Engineer: A tryptophan sits on a helix of our target, close to a stretch rich in acidic residues. The protein is a pyridoxamine 5'-phosphate oxidase N-terminal domain-containing protein, and the binder is an antibody Fv, numbered sequentially along each chain.

The target sequence is: MALNKSEITKLLSKEQLVYIATVKQNGNPHIAPIWFVYHQGKIYFETDKTTVKFGNIKRHNRIALCFSGKPGYIIEGSVEWWVEKEAPVPFRKLLWEKYGKDMDDSYITEKTYIFEVIPEKEMSWHYAPGWD

The starting design is: VH: QVQLVQSGAEVKKPGASVKVSCKASGYDFDYELMHWVRQAPGQGLEWMGRIIFFFDDIKYAPRLQDRVTMTRDTSTSTVYMELSSLRSEDTAVYYCARLLQPDKDYWGQGTTVTVSS VL: DVVMTQSPLSLPVTLGQPASISCKSSQSLLNGRGKTLLNWFQQRPGQSPRRLIYWASNRDSGVPDRFSGSGSGTDFTLKISRVEAEDVGVYYCMQAKKSLYTFGQGTRLEIK

Modelled complex:
């Protein structure tokens, strides 16, 4: 059973982690946990230029996201990105509001790139009763 | 051309207050963090506090939190550190510093504050 | 609070010889992005401090390659492969993992 829009919005507003899959230069998968923010119907995340996922995205702009909570939600697609101060959202404010209790100052002050998720395929489901 | 320029040396009596300024230039001020660090004669570095400008988020060293106030003026790109109820052990060089990674660090030239009767 | 403990506190070194400074933290300095938030600073006589190393092992721009940082968890080392006269000064480690930042006591390096 697929999630309706209200259920997806609720999941994204409270979910603490998403797992991002990217493609390495040799074609092998790469996966990492990331924090994200949900703002005006769009998903944003950040990483710096030294990460494996940044290099993977730069070479081949394809991602998959698997949200860690329940119910199940997966997005496949691509990203658009900016140097942080040019991003179309107040990303650091949104990040602080969602995760501030778990942050050291580097999460606020480190200059990174801001990515907007561009969904092309979405999959969602409820787990069977008692499955948890 | 990133520069941190501090106000000049001060001589104060015990019980007074001192307010040291640190003017930043040559970079975007909005997302910056500024530290204050002091060093008594012949002693090591002591962290006093830091301010994150965008959130107006301030942390003070617990030893000093009752006497120190840090403020900012975004229109002049200036950070202030005020230390009240001065004692002789507050005699030190006071530094402002921008300590971000991986960007280069920047330090003010230091402001000598002498507390003597 | 995170306590940073340096050793030795005084380090006389023969010119051209290696030097090694230890810094231990009371807590792990590893953050959720995999960065180890330990910095090393140099203060030459009469000057403002200058950062040498960030994230335990990354040399700042303009820092000579004879300086290197290493370590993980709570134990960190700054090495100078061959001490030069300009290296005289005091060296500090600083943790940046907790927002109540702390310095080590400092290690005074002198040419003997």
């Amino acid at each position: 059973m697929a999630l309706n829009k209200s259920e997806i919005t609720k999941l994204l507003s409270k979910e603490q982690l998403v797992y991002i899959a990217t493609v390495k230069q040799n074609g092998n998968p790469h996966i990492a946990p990331i924090w994200f923010v949900y703002h005006q119907g769009k998903i944003y995340f950040e990483t710096d230029k030294t990460t494996v996922k940044f290099g993977n995205i730069k070479r081949h702009n394809r991602i998959a996201l698997c949200f860690s909570g329940k119910p199940g939600y997966i997005i496949e697609g691509s990203v658009e990105w900016w140097v942080e101060k040019e991003a179309p959202v107040p990303f650091r404010k949104l990040l602080w509001e969602k995760y501030g209790k778990d942050m050291d100052d580097s999460y606020i002050t480190e200059k990174t790139y801001i990515f907007e998720v561009i969904p092309e395929k979405e999959m969602s489901w409820h787990y069977a009763p008692g499955w948890d | 051309q990133v520069q941190l320029v501090q106000s000049g040396a001060e001589v104060k009596k015990p019980g007074a207050s001192v307010k040291v300024s640190c003017k930043a230039s040559g970079y975007d001020f909005d997302y910056e963090l500024m530290h204050w660090v002091r060093q008594a004669p012949g002693q090591g570095l002591e962290w006093m506090g830091r301010i994150i400008f965008f959130f107006d988020d301030i942390k003070y060293a617990p030893r000093l939190q009752d006497r120190v106030t840090m403020t900012r003026d975004t229109s002049t790109s200036t950070v202030y550190m005020e230390l009240s109820s001065l004692r002789s052990e507050d005699t030190a060089v006071y530094y402002c510093a921008r300590l971000l990674q991986p960007d280069k660090d920047y330090w003010g030239q230091g402001t000598t504050v002498t507390v003597s009767s | 609070d995170v306590v940073m403990t340096q050793s030795p506190l005084s380090l006389p070194v023969t010119l051209g010889q290696p030097a090694s400074i230890s810094c231990k933290s009371s807590q792990s300095l590893l953050n959720g992005r995999g960065k180890t938030l330990l910095n090393w600073f140099q203060q030459r006589p009469g000057q403002s401090p200058r950062r040498l190393i960030y994230w335990a092992s990354n040399r700042d721009s303009g820092v000579p390659d004879r300086f290197s940082g290493s370590g993980s968890g709570t134990d960190f080392t700054l090495k100078i492969s061959r001490v030069e006269a300009e290296d005289v000064g005091v060296y500090y480690c600083m943790q940046a993992k907790k927002s109540l930042y702390t310095f080590g006591q400092g290690t005074r390096l002198e040419i003997k």

How do they meet?

Analyst: Every structure and outcome here is a computed prediction, not a measurement. I mark binder residues VH or VL; all others are the target's. VH Phe55 lies against that tryptophan, Trp96, along with Arg92, Lys93 and Ile108. In the acidic stretch, Asp105 forms a salt bridge with VH Arg50 and a hydrogen bond with VL Tyr101, while VL Asn31 hydrogen-bonds to Asp104 and Ser106.

Engineer: How would you tag VH Arg50Tyr + VL Leu37Phe: better, worse or a tie?

Analyst: Worse, by prediction, so the starting design stays as the parent. Tyrosine cannot supply the charge that VH Arg50 offers target Asp105, and phenylalanine adds bulk where VL Leu37 rests on Asp104. Either could hurt, but the mutant has no reliable bound structure to inspect.

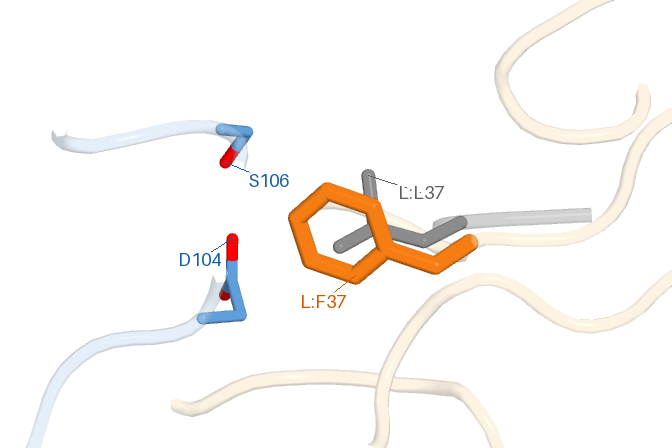
VL Leu37Phe overlaid on the parent's pose, with the old side chain gray, the new one orange, and target Asp104 and Ser106 blue. The close-ups each come from a single predicted structure, whose polar contacts are dashed; some don't hold up in repeat predictions, and the text doesn't count them.

Engineer: Does VH Gln101Pro + VL Ser99Gly weaken the interaction?

Analyst: No, the predicted interaction tightens greatly, and this becomes the parent. VH Gln101 only grazes target Glu110, whereas the proline makes a backbone hydrogen bond to Thr109. VL position 99 stays in marginal contact, and VH Tyr31 gains packing on Ile108. Proline may brace CDR-H3 in a useful shape, though the two mutations share the credit.

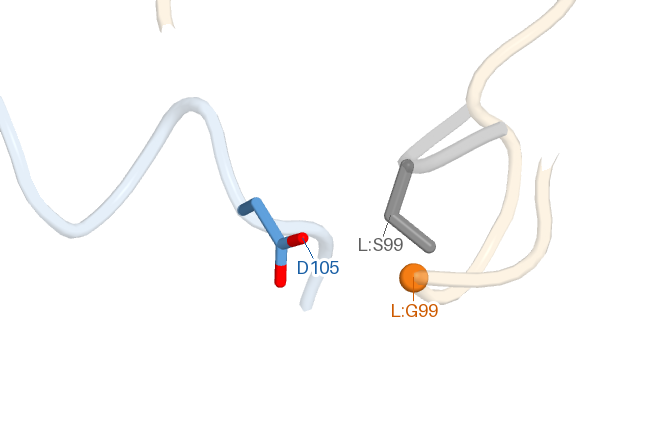
VL Ser99Gly beside target Asp105.

Engineer: Would VH Phe54Asp + VL Asn31Leu + VL Leu37Arg be a step backward?

Analyst: Yes, predicted binding worsens sharply, and no trustworthy pose emerges. In the parent, VH Phe54 leans on target Lys93 and VL Leu37 on Asp104, and both become charged. Leucine also cannot make the side-chain hydrogen bonds available to VL Asn31, a plausible cost beside Asp104 and Ser106.

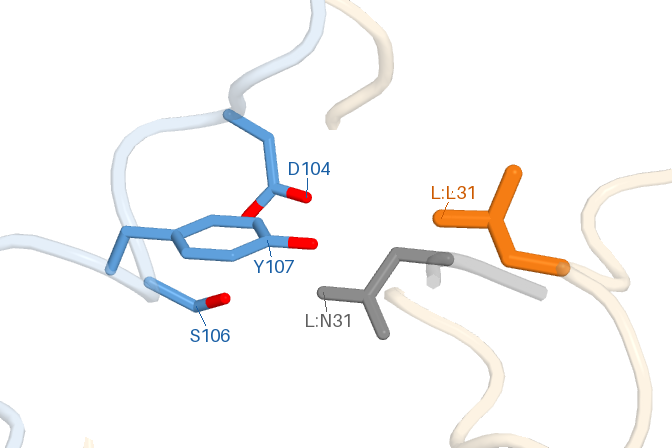
VL Asn31Leu overlaid on the parent's pose, near target Asp104, Ser106 and Tyr107.

Engineer: Is VH Arg98Tyr + VL Trp55Tyr + VL Tyr101Trp an upgrade or a downgrade?

Analyst: A predicted downgrade. The smaller ring at VL position 55 hardly reaches target Ser106, and VL Trp101 gives up the tyrosine's hydrogen bond and packing with Asp105. VH position 98 has no stable contact either way. VH His35 picks up a hydrogen bond to Asp105, apparently too little compensation.

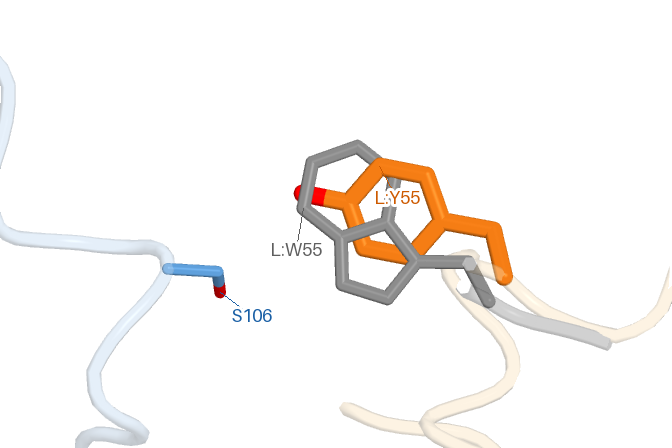
VL Trp55Tyr beside target Ser106, with the parent overlaid on the mutant's pose.

Engineer: Does VH Leu100Ala + VL Gly32Leu make this a weaker binder?

Analyst: No, a stronger one in the prediction, and it is the new parent. VL Gly32 only brushes target Tyr107. Leucine reaches a hydrophobic patch of Leu17, Pro33, Ile34 and Trp35, and adds a backbone hydrogen bond to Tyr107. VH Ala100 keeps Thr109 but lets go of Asp105 and Ile108. Covering the patch probably outweighs that loss, although neither mutation appears alone.

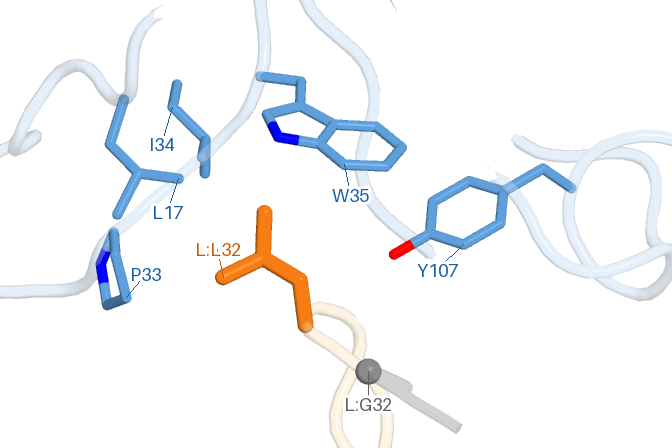
VL Gly32Leu with target Leu17, Pro33, Ile34, Trp35 and Tyr107.

Engineer: With VH Pro101Arg + VL Leu32Phe, would the binder hold on more firmly?

Analyst: No, it is expected to hold far less firmly. VH Arg101 gains a salt bridge to target Glu110 but loses the backbone bond to Thr109. VL Phe32 still covers the patch, yet its backbone bond to Tyr107 goes, as do the bonds from VL Asn31 and VL Arg33 to Ser106. A new charge pair seems a poor trade for two well-seated loops.

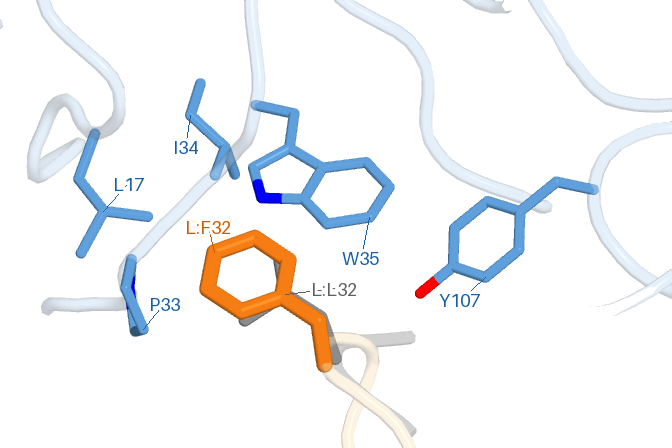
VL Leu32Phe with target Leu17, Pro33, Ile34, Trp35 and Tyr107.

Engineer: Better, worse or a tie for VH Asp57Ala + VL Leu32His?

Analyst: Worse, as modelled. Of the hydrophobic patch, VL His32 keeps only target Trp35, perhaps because its polar ring suits that surface less than leucine does. VH Ala57 also makes weaker contact with Trp96 than the aspartate, so either mutation may contribute.

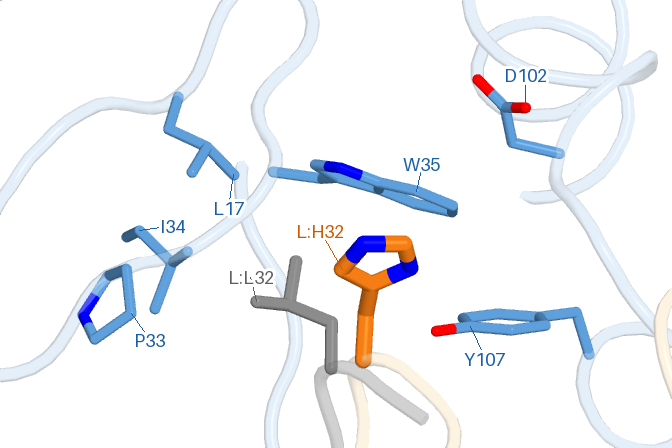
VL Leu32His with target residues including Leu17, Trp35 and Tyr107.

Engineer: Does VH Lys59Tyr + VH Ala100Trp weaken the interaction?

Analyst: Yes, it is predicted to weaken it severely. In the parent, VH Lys59 just skims target Met103 and VH Ala100 sits against Thr109. Tryptophan may be too large for that spot, but the mutant's placement is too uncertain to confirm it.

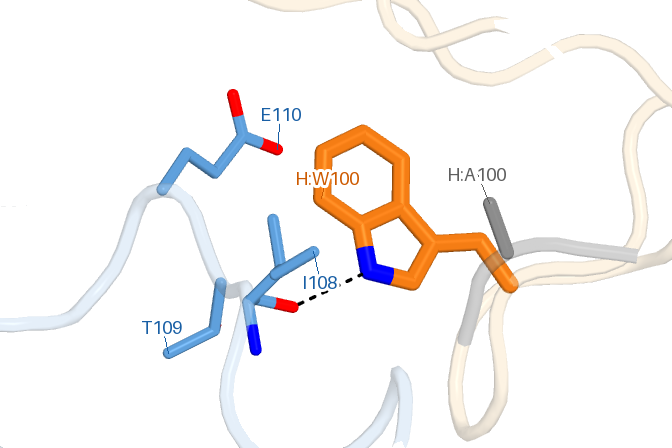
VH Ala100Trp near target Ile108, Thr109 and Glu110.

Engineer: Would VH Tyr31Asp + VH Phe54Glu + VH Asp57Ala be a step backward?

Analyst: No, a predicted step forward, and all three carry into the parent. VH Glu54 trades packing on target Lys93 for a salt bridge to Arg92, which suits this basic stretch of helix. VH Asp31 loses the tyrosine's contacts with Arg92 and Ile108, while VH Phe55 regains Arg92. VH Ala57 rests on Trp96 here, hinting that VL His32 is the greater liability in the earlier pairing.

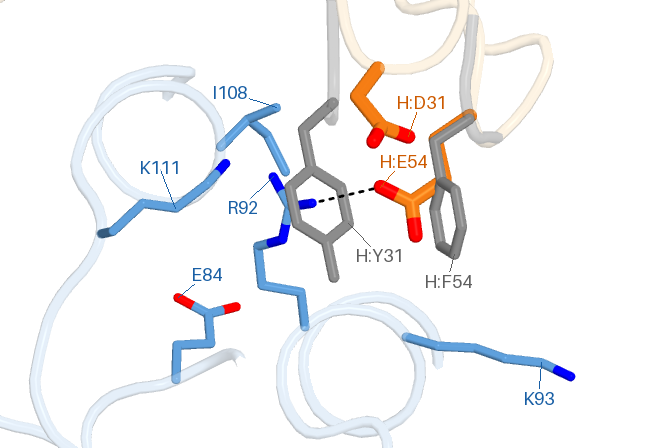
VH Tyr31Asp + VH Phe54Glu with target Glu84, Arg92, Lys93, Ile108 and Lys111.

Engineer: Upgrade or downgrade for VH Arg50Tyr + VL Leu32Val + VL Arg33His?

Analyst: A steep predicted downgrade, with no dependable pose. The parent's VH Arg50 pairs with target Asp105, and VL Arg33 with Glu46 and Glu110. Tyrosine and a mostly neutral histidine are unlikely to replace those salt bridges, and valine has less reach toward the hydrophobic patch.

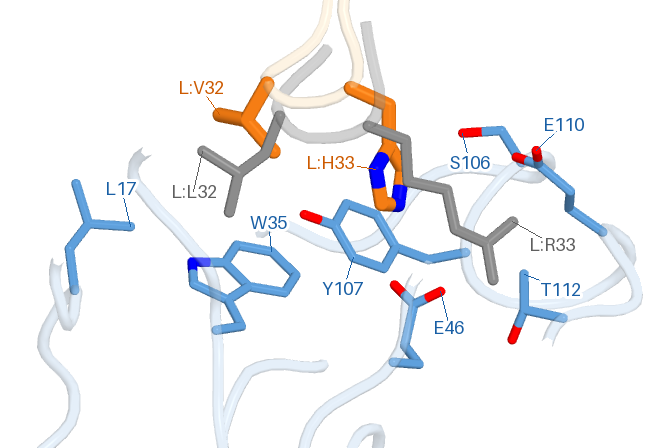
VL Arg33His + VL Leu32Val with target residues including Trp35, Glu46 and Glu110.

Engineer: Does VH Pro102Lys + VL Asn31Met make it a weaker binder?

Analyst: Yes, much weaker by prediction. VH Pro102 nestles against target Glu110, while lysine scarcely meets it despite the opposite charge. VL Met31 loses the hydrogen bonds to Asp104 and Ser106. VH Ala100 and VH Pro101 also release Thr109, suggesting the disturbance spreads along CDR-H3.

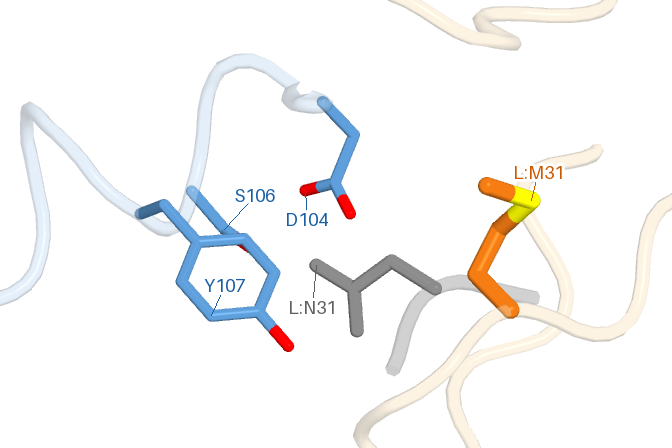
VL Asn31Met near target Asp104, Ser106 and Tyr107.

Engineer: Would VL Trp55Gln + VL Lys98Trp give a firmer hold?

Analyst: No, the computed hold is far looser. VL position 55 swaps packing on target Ser106 and Glu110 for a hydrogen bond to Asp104. VL position 98 swaps its salt bridge with Asp102 for packing and a backbone bond with Lys101. The binder shifts, and both CDR-H3 prolines lose their contacts, which likely costs more than the new ones return.

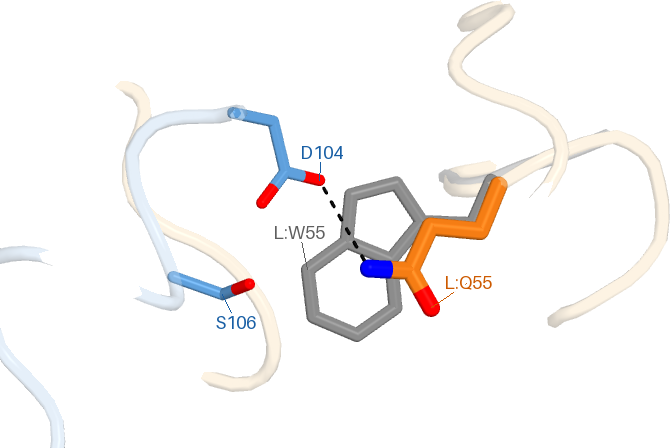
VL Trp55Gln near target Asp104 and Ser106, with the parent overlaid on the mutant's pose.

Engineer: Which tag fits VL Ala96Gly + VL Lys98Arg: better, worse or a tie?

Analyst: Better in the prediction, so it becomes the parent. VL Arg98 keeps the salt bridge to target Asp102 and adds packing there, perhaps through its broader charged group. VL position 96 remains at the fringe of Asp104. Elsewhere, VH Lys59 settles on Trp96 and hydrogen-bonds to the backbone of Gly100 and Met103, while VH Glu54 loses its bridge to Arg92. The local contacts do not explain that rearrangement.

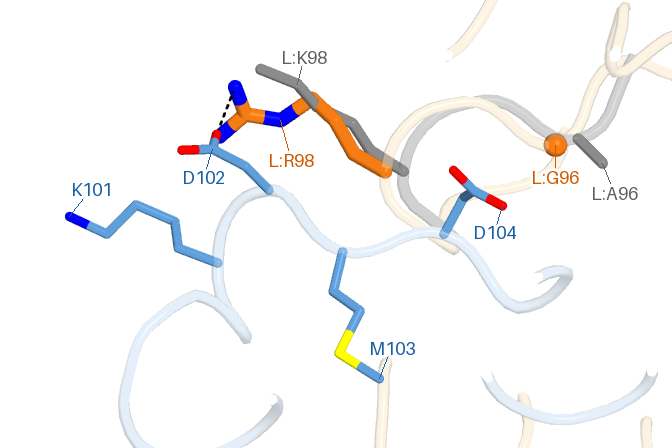
VL Lys98Arg + VL Ala96Gly with target Lys101, Asp102, Met103 and Asp104.

Engineer: Does VH Arg50Leu + VL Asn31Leu weaken the interaction?

Analyst: Yes, the modelled interaction weakens drastically, leaving no credible pose. The parent's salt bridge to target Asp105 and hydrogen bonds to Asp104 and Ser106 come from these two polar residues. Leucines would presumably leave those target groups short of partners.

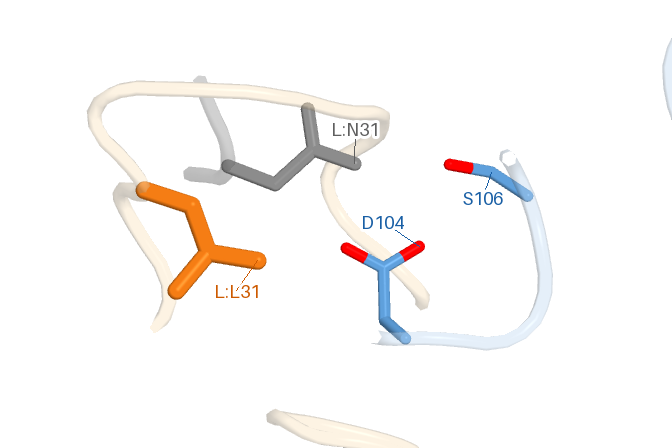
VL Asn31Leu overlaid on the parent's pose, beside target Asp104 and Ser106.

Engineer: Would VL Leu32Met + VL Gly96Glu be a step backward?

Analyst: Yes, predicted binding worsens. VL Met32 retains most of the hydrophobic patch but misses target Ile34. VL Glu96 brings a negative charge close to Asp104, where glycine makes only faint contact, so repulsion is a likely contributor. VL Arg33 also loses a salt bridge to Asp48.

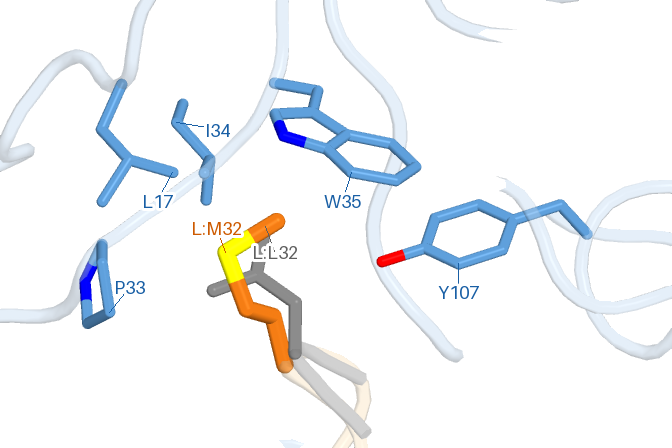
VL Leu32Met with target Leu17, Pro33, Ile34, Trp35 and Tyr107.

Engineer: Is VH Ile52Phe + VH Lys59Asp an upgrade or a downgrade?

Analyst: A large predicted downgrade. Either residue at VH position 52 lies against target Ile108. The short, acidic VH Asp59, however, hardly reaches Trp96 and lacks lysine's hydrogen bonds to the Gly100 and Met103 backbone. The CDR-H3 prolines lose their contacts too, and new salt bridges from VH Asp31 to Arg92 and Lys111 evidently do not compensate.

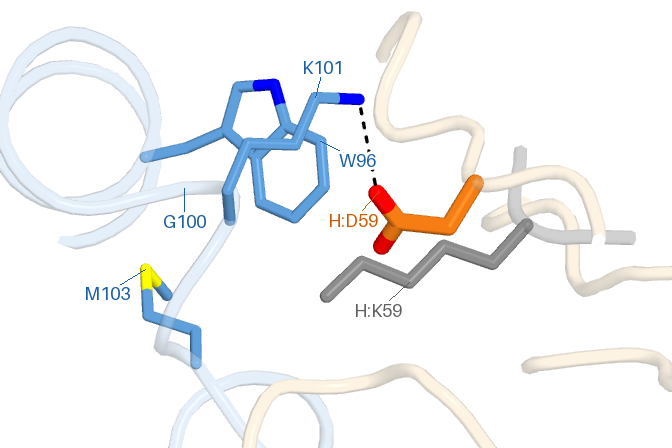
VH Lys59Asp with target Trp96, Gly100, Lys101 and Met103.

Engineer: Which design comes out best overall?

Analyst: The current parent, carrying VH Tyr31Asp + Phe54Glu + Asp57Ala + Leu100Ala + Gln101Pro and VL Gly32Leu + Ala96Gly + Lys98Arg + Ser99Gly. It is predicted to bind far better than the start, with a confidently modelled interface.

Its sequence is: VH: QVQLVQSGAEVKKPGASVKVSCKASGYDFDDELMHWVRQAPGQGLEWMGRIIFEFDAIKYAPRLQDRVTMTRDTSTSTVYMELSSLRSEDTAVYYCARLAPPDKDYWGQGTTVTVSS VL: DVVMTQSPLSLPVTLGQPASISCKSSQSLLNLRGKTLLNWFQQRPGQSPRRLIYWASNRDSGVPDRFSGSGSGTDFTLKISRVEAEDVGVYYCMQGKRGLYTFGQGTRLEIK

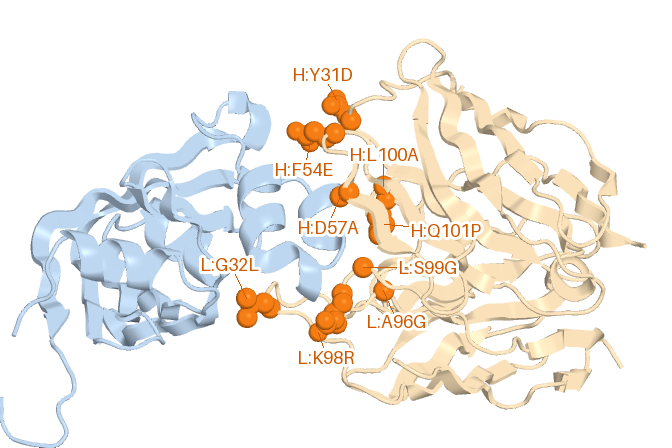
The final complex, with the target pale blue, the binder pale orange, and side chains that differ from the start as orange spheres.

Engineer: So what does this target want from a binder?

Analyst: The predictions favor positive charges facing its acids: VH Arg50 at Asp105, VL Arg98 at Asp102, and VL Arg33 and VL Lys35 around Asp48 and Glu110. They also favor hydrogen-bond donors, with VL Asn31 at Asp104 and Ser106, VL Tyr101 at Asp105, and the long VH Lys59 reaching the Gly100 and Met103 backbone.

For packing, they favor leucine at VL position 32 on the patch around Trp35, and the aromatic rings of VH Phe55 by Trp96 and Ile108 and VL Trp55 on Ser106 and Glu110. In CDR-H3, the compact VH Ala100, VH Pro101 and VH Pro102 fit along Thr109 and Glu110.

They disfavor stripping charge or hydrogen bonding from the residues facing Asp104 and Asp105, placing an acid at VH position 59 or VL position 96, and putting large side chains in that CDR-H3 segment. Every mutant combines mutations, so each single-position preference remains an inference.